The target was a helix-turn-helix transcriptional regulator from Eubacteriales, possibly a single domain of it.

Target sequence: MFYDIYKTLCEQRGVSLSRAAADIGLSNATVTKWKKTGAAPGGDTLTKVANYFGVSVDLLLGVEPPAAEQMGMDDFTFALYKEAQTLSQENKQKLLEMARFFRQQQEKENQ

Starting minibinder: SFARVVRLIARFLLGLARRAFREAGSDRRARRRVYRNKRPVLEFMISYLEEFDDPRSQALAAEIRAFLRRHA

Folding the sequences together gives this model.
Amino acid sequence: MFYDIYKTLCEQRGVSLSRAAADIGLSNATVTKWKKTGAAPGGDTLTKVANYFGVSVDLLLGVEPPAAEQMGMDDFTFALYKEAQTLSQENKQKLLEMARFFRQQQEKENQ
Amino acid sequence: SFARVVRLIARFLLGLARRAFREAGSDRRARRRVYRNKRPVLEFMISYLEEFDDPRSQALAAEIRAFLRRHA
Repeated sequence: MFYDIYKTLCEQRGVSLSRAAADIGLSNATVTKWKKTGAAPGGDTLTKVANYFGVSVDLLLGVEPPAAEQMGMDDFTFALYKEAQTLSQENKQKLLEMARFFRQQQEKENQ
Repeated sequence: SFARVVRLIARFLLGLARRAFREAGSDRRARRRVYRNKRPVLEFMISYLEEFDDPRSQALAAEIRAFLRRHA
């Protein structure tokens, strides 16, 4: 459902559903309608939402993203956030350890 | 699943490595620097991928190994 994708993007960005709606220029009633009906917005509104979050329209519609070599940073961040939400605490810790390793490697690159 | 998270990260990092080699072009010094910088991270991801039993994770690990061999 479009509402679930919208809600996830808001959570990822750290904004409320109502704050994002205001920033985009949409009413809270519009967001409530998405939740109740499961419908996606029309093309103009869809483009505004995509631009606000910096993601593709295809991602907003739940269409499979492009090939991996064409994945942008924002599409990657969204996909990672979605998948990481269901991880156990143990696996979240493993993910944090991976991030620490990446930071260490980045520091070595600067030397 | 954790395997899916690891595959997502590894695929993204492989993409970044591919772009870095394209940007380095024929500059041998730049290519060597890219390889040195990208090898540890990609090998780290291989180690995670090979611990999963699923065919997609094993195939991605093999793809990354072939990529590193090609640019060594």

All structures and changes in binding described here were predicted by computation, not measured.

The L8W + P40L mutant scored below the starting design. In the binder's first helix, Leu8 had rested against the target's Met71, Phe76, Ala79 and Leu80, whereas tryptophan reached only Ala79 and Glu83. Position 40, in the second helix, grazed the target's Phe101 and Gln105 with either side chain. The indole was probably too bulky to sit where leucine had, and the starting design remained the running best.

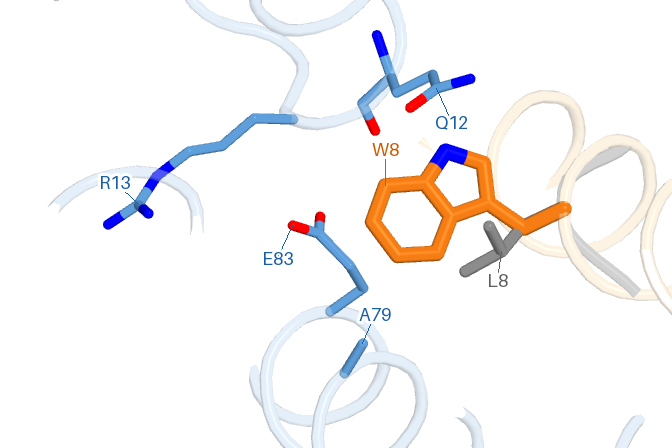
L8W near the target's Ala79 and Glu83, with the old binder laid onto the new pose and the old side chain gray, the new one orange and target residues blue. These views use one predicted model apiece and draw its polar contacts as dashes; the discussion ignores those that don't recur across predictions.

F2Y + L8Q gave a poorer predicted binder than the starting design, and the complex could not be modelled reliably. Binder Phe2 had lain against the target's Leu87, Asn91 and Lys94. Both replacements added polar groups, and an amide in the hydrophobic surroundings of Leu8 was a plausible liability, although no new contacts were available to confirm this.

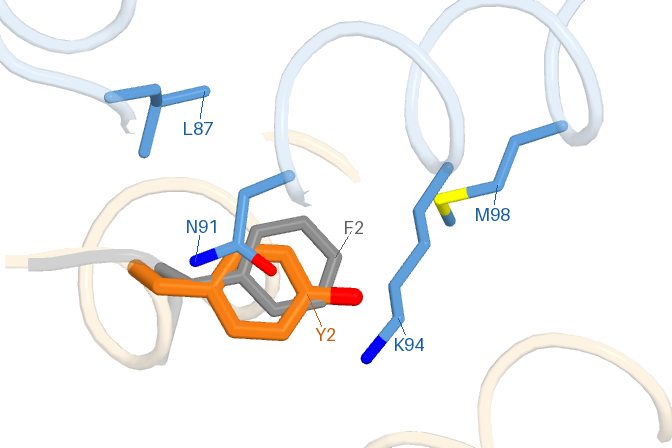
F2Y, laid onto the earlier design's pose, with the target's Leu87, Asn91, Lys94 and Met98.

With E23A + A72S, the binder scored above the starting design. Neither position, one in the first helix and one in a loop, touched the target consistently before or after. Elsewhere, binder Arg18 came against the target's Glu69, and Arg19 formed a hydrogen bond to the backbone of target Met71. Any benefit seemed indirect, and the contacts did not reveal its origin. This mutant became the running best.

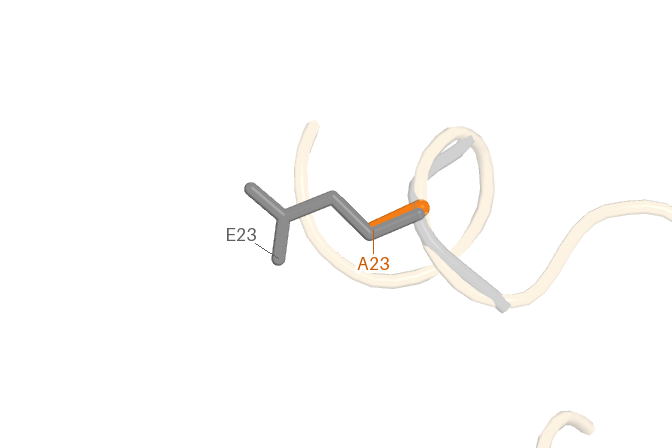
E23A, with the old binder laid onto the new pose and no target residue near enough to draw.

The L8P + I9V + R18V mutant scored far below the running best and had no dependable placement on the target. Binder Leu8 and Ile9 had shared the target's Phe76 and Leu80, Ile9 had also reached Phe102, and Arg18 had made a salt bridge with Glu69. Proline could have distorted the first helix, while the valines shortened a hydrophobic side chain and removed a paired charge.

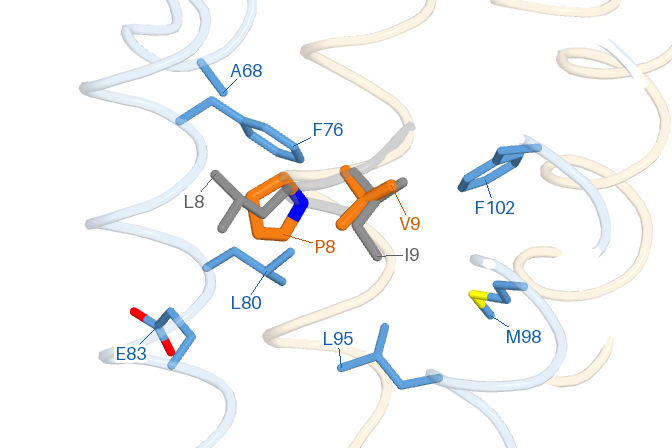
I9V and L8P, laid onto the earlier design's pose, with target residues including Phe76, Leu80 and Phe102.

N37F + F44Y + Y48W, all in the second helix, produced a better predicted binder. Phe37 met the target's Glu109 as asparagine had, and Tyr44 preserved the contacts of phenylalanine with Met98, Phe101 and Phe102. Trp48 stayed on target Met98 and extended to Lys94, whose long aliphatic chain suits a broad ring. That added surface may have helped, although no replacement was tested alone. All three were carried into the new running best.

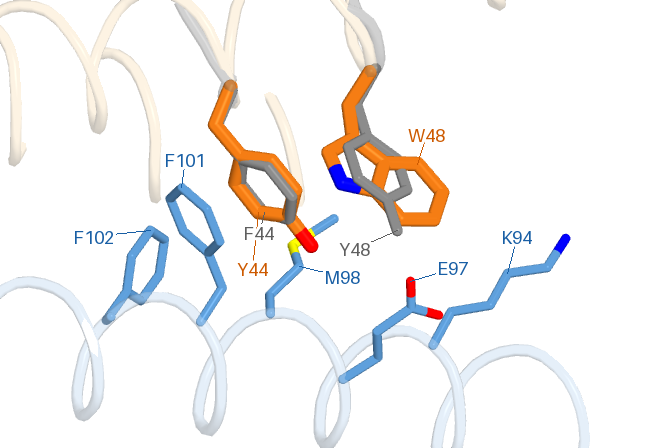
F44Y and Y48W by the target's Lys94, Met98, Phe101 and Phe102, with the old binder laid onto the new pose.

A far poorer predicted binder resulted from V5D + L8F + F12Y, and its pose was uncertain. Binder Val5 had contacted the target's Glu83 and Leu87, so aspartate risked repulsion from the former and offered little to the latter. Phenylalanine added bulk at position 8, and tyrosine added a hydroxyl where binder Phe12 had met the target's Met71, Met73 and Phe76. Any of these might have disturbed the fit.

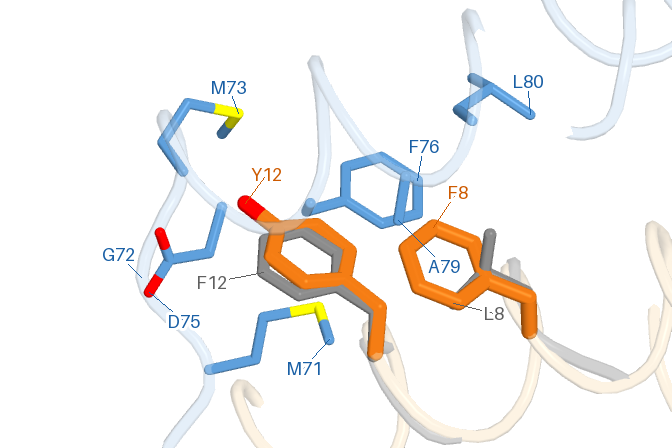
F12Y and L8F, laid onto the earlier design's pose, with target residues including Met71, Met73, Phe76 and Leu80.

The R39L + Y44K + W48R mutant scored below the running best. Position 39 had no persistent partner in either form. Lys44 retained the target's Phe101 but gave up Met98 and Phe102, and Arg48 retained Met98 but gave up Lys94. Flexible, charged chains apparently covered this largely hydrophobic face less well than rings, despite a new hydrogen bond from binder Arg33 to the backbone of target Glu109.

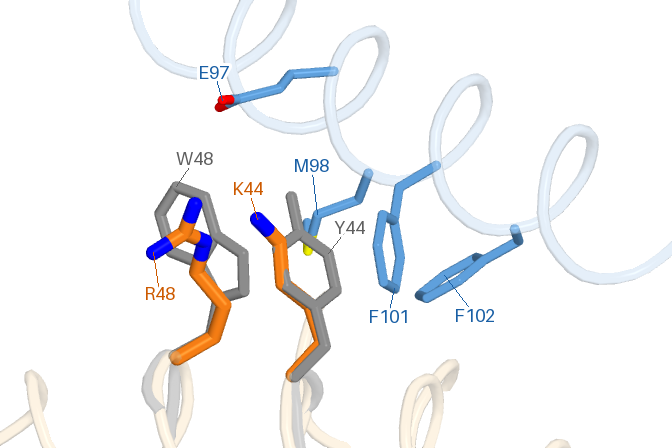
Y44K and W48R by the target's Glu97, Met98, Phe101 and Phe102, with the old binder laid onto the new pose.

F2L + Y44H scored far below the running best. Leu2 still touched the target's Leu87 and Asn91 but fell short of Lys94, and His44 held only Phe101. Like lysine, histidine failed to keep target Met98 and Phe102, which suggested that a small, polar ring could not stand in for the ring of phenylalanine or tyrosine.

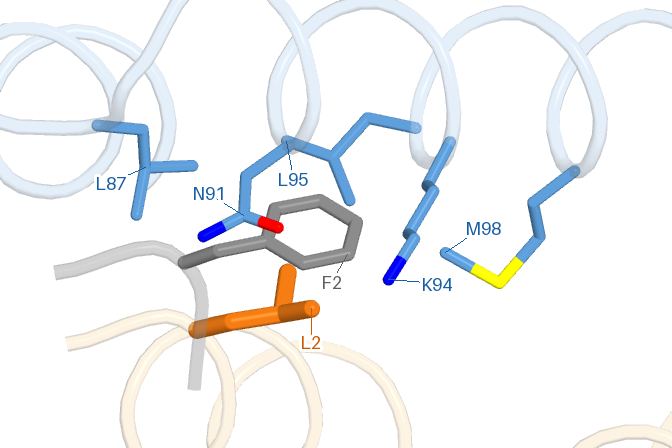
F2L with the target's Leu87, Asn91, Lys94, Leu95 and Met98.

The combination F2M + L8A + F12R was a far poorer predicted binder, and it sat differently on the target. Met2 exchanged the target's Leu87 and Lys94 for Leu95 while keeping Asn91. Ala8 merely brushed Glu83, and Arg12 kept Phe76 without either methionine. The salt bridges from binder Arg4 to target Glu83 and from Arg18 to Glu69 also disappeared. Weakening several hydrophobic anchors together probably let the first helix slip.

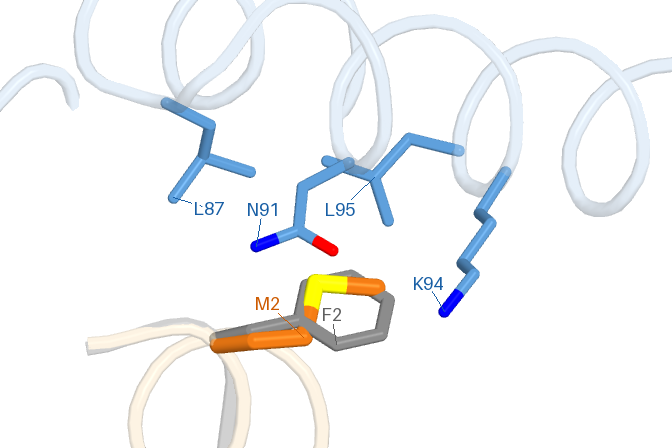
F2M by the target's Leu87, Asn91, Lys94 and Leu95, with the old binder laid onto the new pose.

After S26G + V34I + W48E, the binder scored below the running best. Loop position 26 and helical position 34 made no lasting contact with the target, before or after. Glu48 touched the target's Met98 but lost Lys94, despite their opposite charges. Since arginine had lost the same contact, the size and flat surface of tryptophan seemed to matter more there than charge.

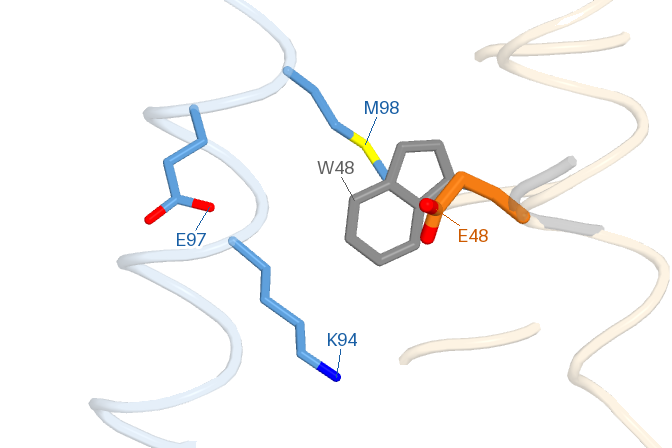
W48E with the target's Lys94, Glu97 and Met98.

G15N + R22I + G25Y gave a far poorer predicted binder with no trustworthy pose. Binder Gly15 had skimmed the target's Glu69, Arg22 had lain against Phe53, and Gly25, in a loop, had grazed Arg13. Replacing the glycines may have crowded a close approach or strained the loop, but such light contacts did not account for so large a decline.

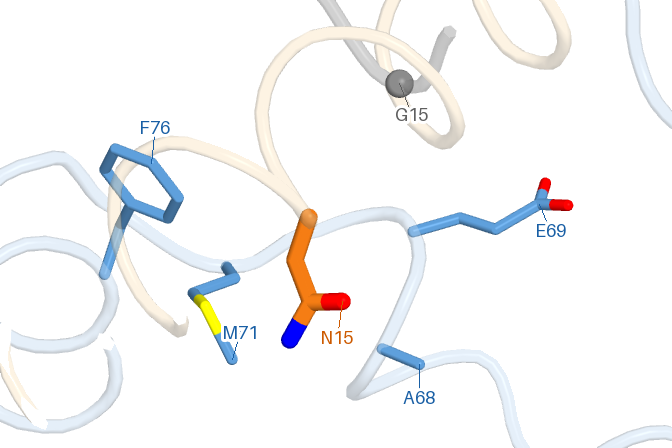
G15N, laid onto the earlier design's pose, with the target's Ala68, Glu69, Met71 and Phe76.

The F2N + M45I mutant scored far below the running best. Asn2 kept the target's Leu87 and Asn91 and made a hydrogen bond to the backbone of Ser88, but lost Lys94. Ile45 only grazed target Met98, whereas methionine had reached Phe102. The binder shifted, drawing its Leu8 off the target's Phe76 and Leu80 and its Ile9 off Phe102. The new hydrogen bond was apparently poor compensation for this lost hydrophobic contact.

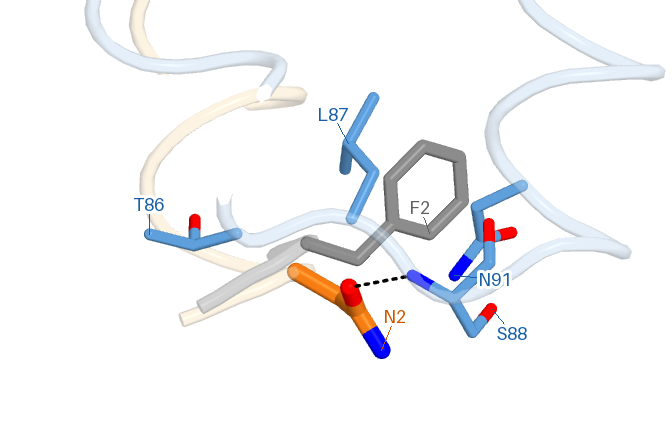
F2N by the target's Thr86, Leu87, Ser88 and Asn91, with the old binder laid onto the new pose.

L16Q + R18K + R22E, all in the first helix, scored above the running best. Position 16 had no regular target partner either way. Lys18 maintained the salt bridge to the target's Glu69, and binder Arg11 now lay against that glutamate too. Glu22 gave up the contact of arginine with target Phe53, which thus appeared dispensable. These modest changes did not clearly explain the gain. The mutant became the running best.

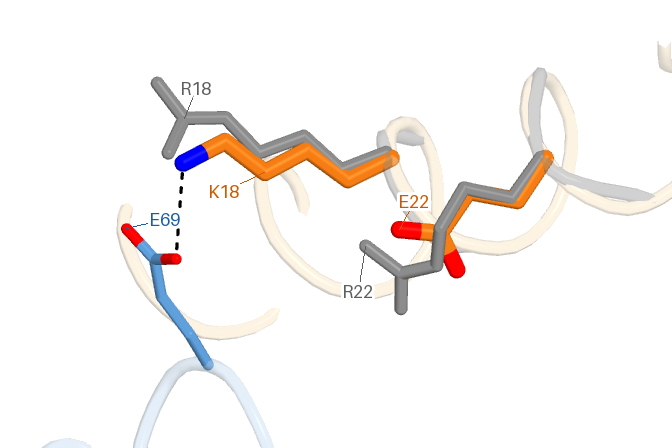
R18K and R22E with the target's Glu69, the old binder laid onto the new pose.

The F12L + R33Y mutant was a far poorer predicted binder than the new running best. Leu12 kept the target's Phe76 but not Met71 or Met73, and binder Leu8 lost target Leu80. In the second helix, Tyr33 only skirted the target's Glu109, with which arginine had formed a salt bridge. Hydrophobicity alone seemed insufficient at position 12, though the lost charge pair may also have contributed.

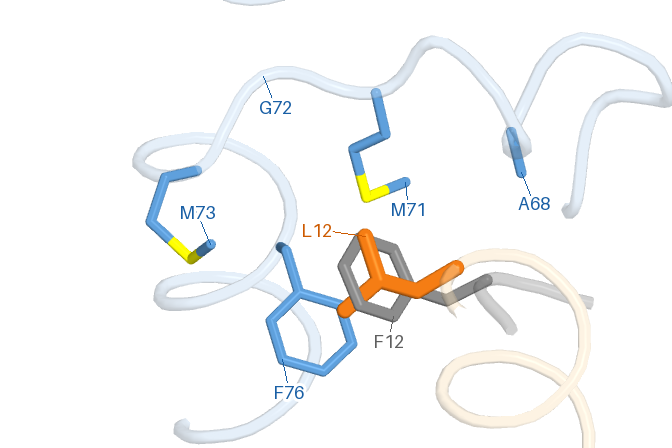
F12L with the target's Ala68, Met71, Gly72, Met73 and Phe76.

R11D + K18Y + V41A scored far below the running best. Binder Arg11 and Lys18 had both formed salt bridges with the target's Glu69, and neither replacement engaged the target steadily. Ala41 kept target Phe102 but lost Gln105. Binder Ile9 also left target Phe76, and Phe12 left Met71 and Met73, suggesting that the charge pairs had helped hold the neighbouring hydrophobic contacts in place.

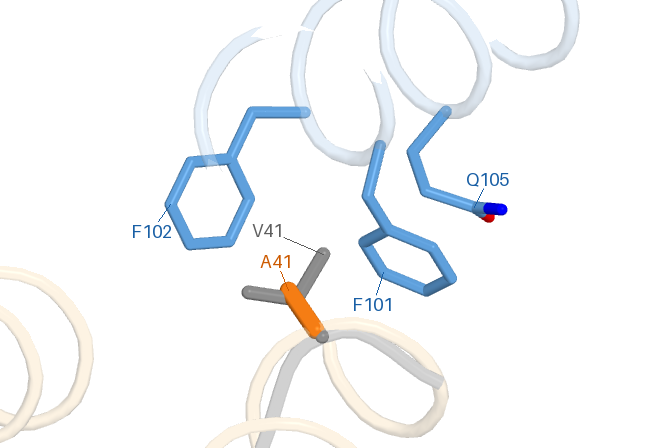
V41A with the target's Phe101, Phe102 and Gln105.

F37L + Y44M + R56Y yielded a far poorer predicted binder. Leu37 still met the target's Glu109, and Tyr56, in the third helix, found Leu61 and Gly62 where arginine had had no stable partner. Met44, however, held only target Phe101, and binder Trp48 traded Lys94 for Phe101. Although hydrophobic, methionine lost the same partners as lysine and histidine, which pointed to a need for ring shape at position 44.

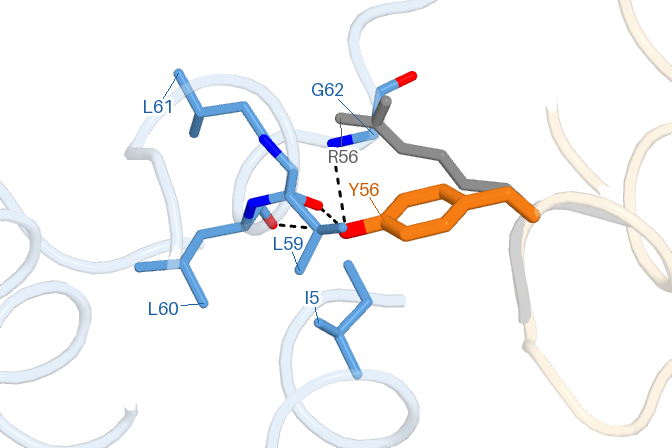
R56Y by the target's Ile5, Leu59, Leu60, Leu61 and Gly62, with the old binder laid onto the new pose.

The best design overall carried L16Q + R18K + R22E + E23A + N37F + F44Y + Y48W + A72S. It scored far above the starting design, and its interface was modelled with confidence.

Final sequence: SFARVVRLIARFLLGQAKRAFEAAGSDRRARRRVYRFKRPVLEYMISWLEEFDDPRSQALAAEIRAFLRRHS

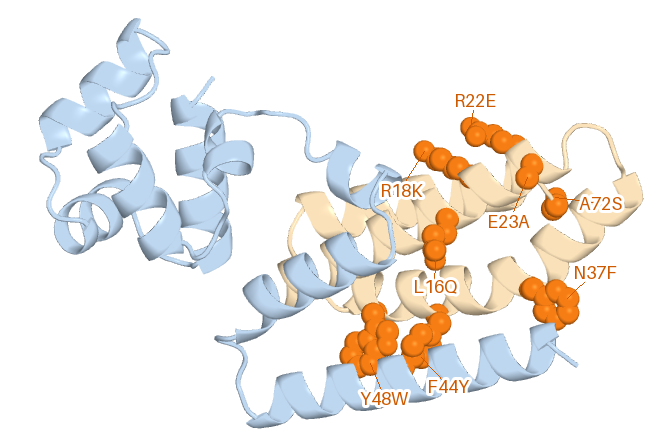
The whole final complex, with the target pale blue, the binder pale orange and side chains that differ from the start as orange spheres.

The predictions favored two binder helices covering the target's hydrophobic surface from Met71 to Phe102, although every mutant combined replacements, so individual preferences remained inferences. In the first helix, they favored phenylalanine at position 2 against the target's Leu87, Asn91 and Lys94, aliphatic Val5, Leu8 and Ile9 along the stretch from Phe76 to Leu87, and phenylalanine at position 12 against Met71, Met73 and Phe76. In the second, they favored a six-membered aromatic ring at position 44 against the target's Met98, Phe101 and Phe102, tryptophan at 48 over Lys94 and Met98, and Val41 and Met45 beside Phe102.

Around this core, the favored designs placed positive charges opposite the target's glutamates: Arg4 by Glu83, Arg11 and Lys18 by Glu69, and Arg33 by Glu109. The predictions argued against removing those charges, making position 8 larger, smaller or polar, replacing the rings at positions 2, 12, 44 and 48 with smaller or charged side chains, and putting proline in the first helix.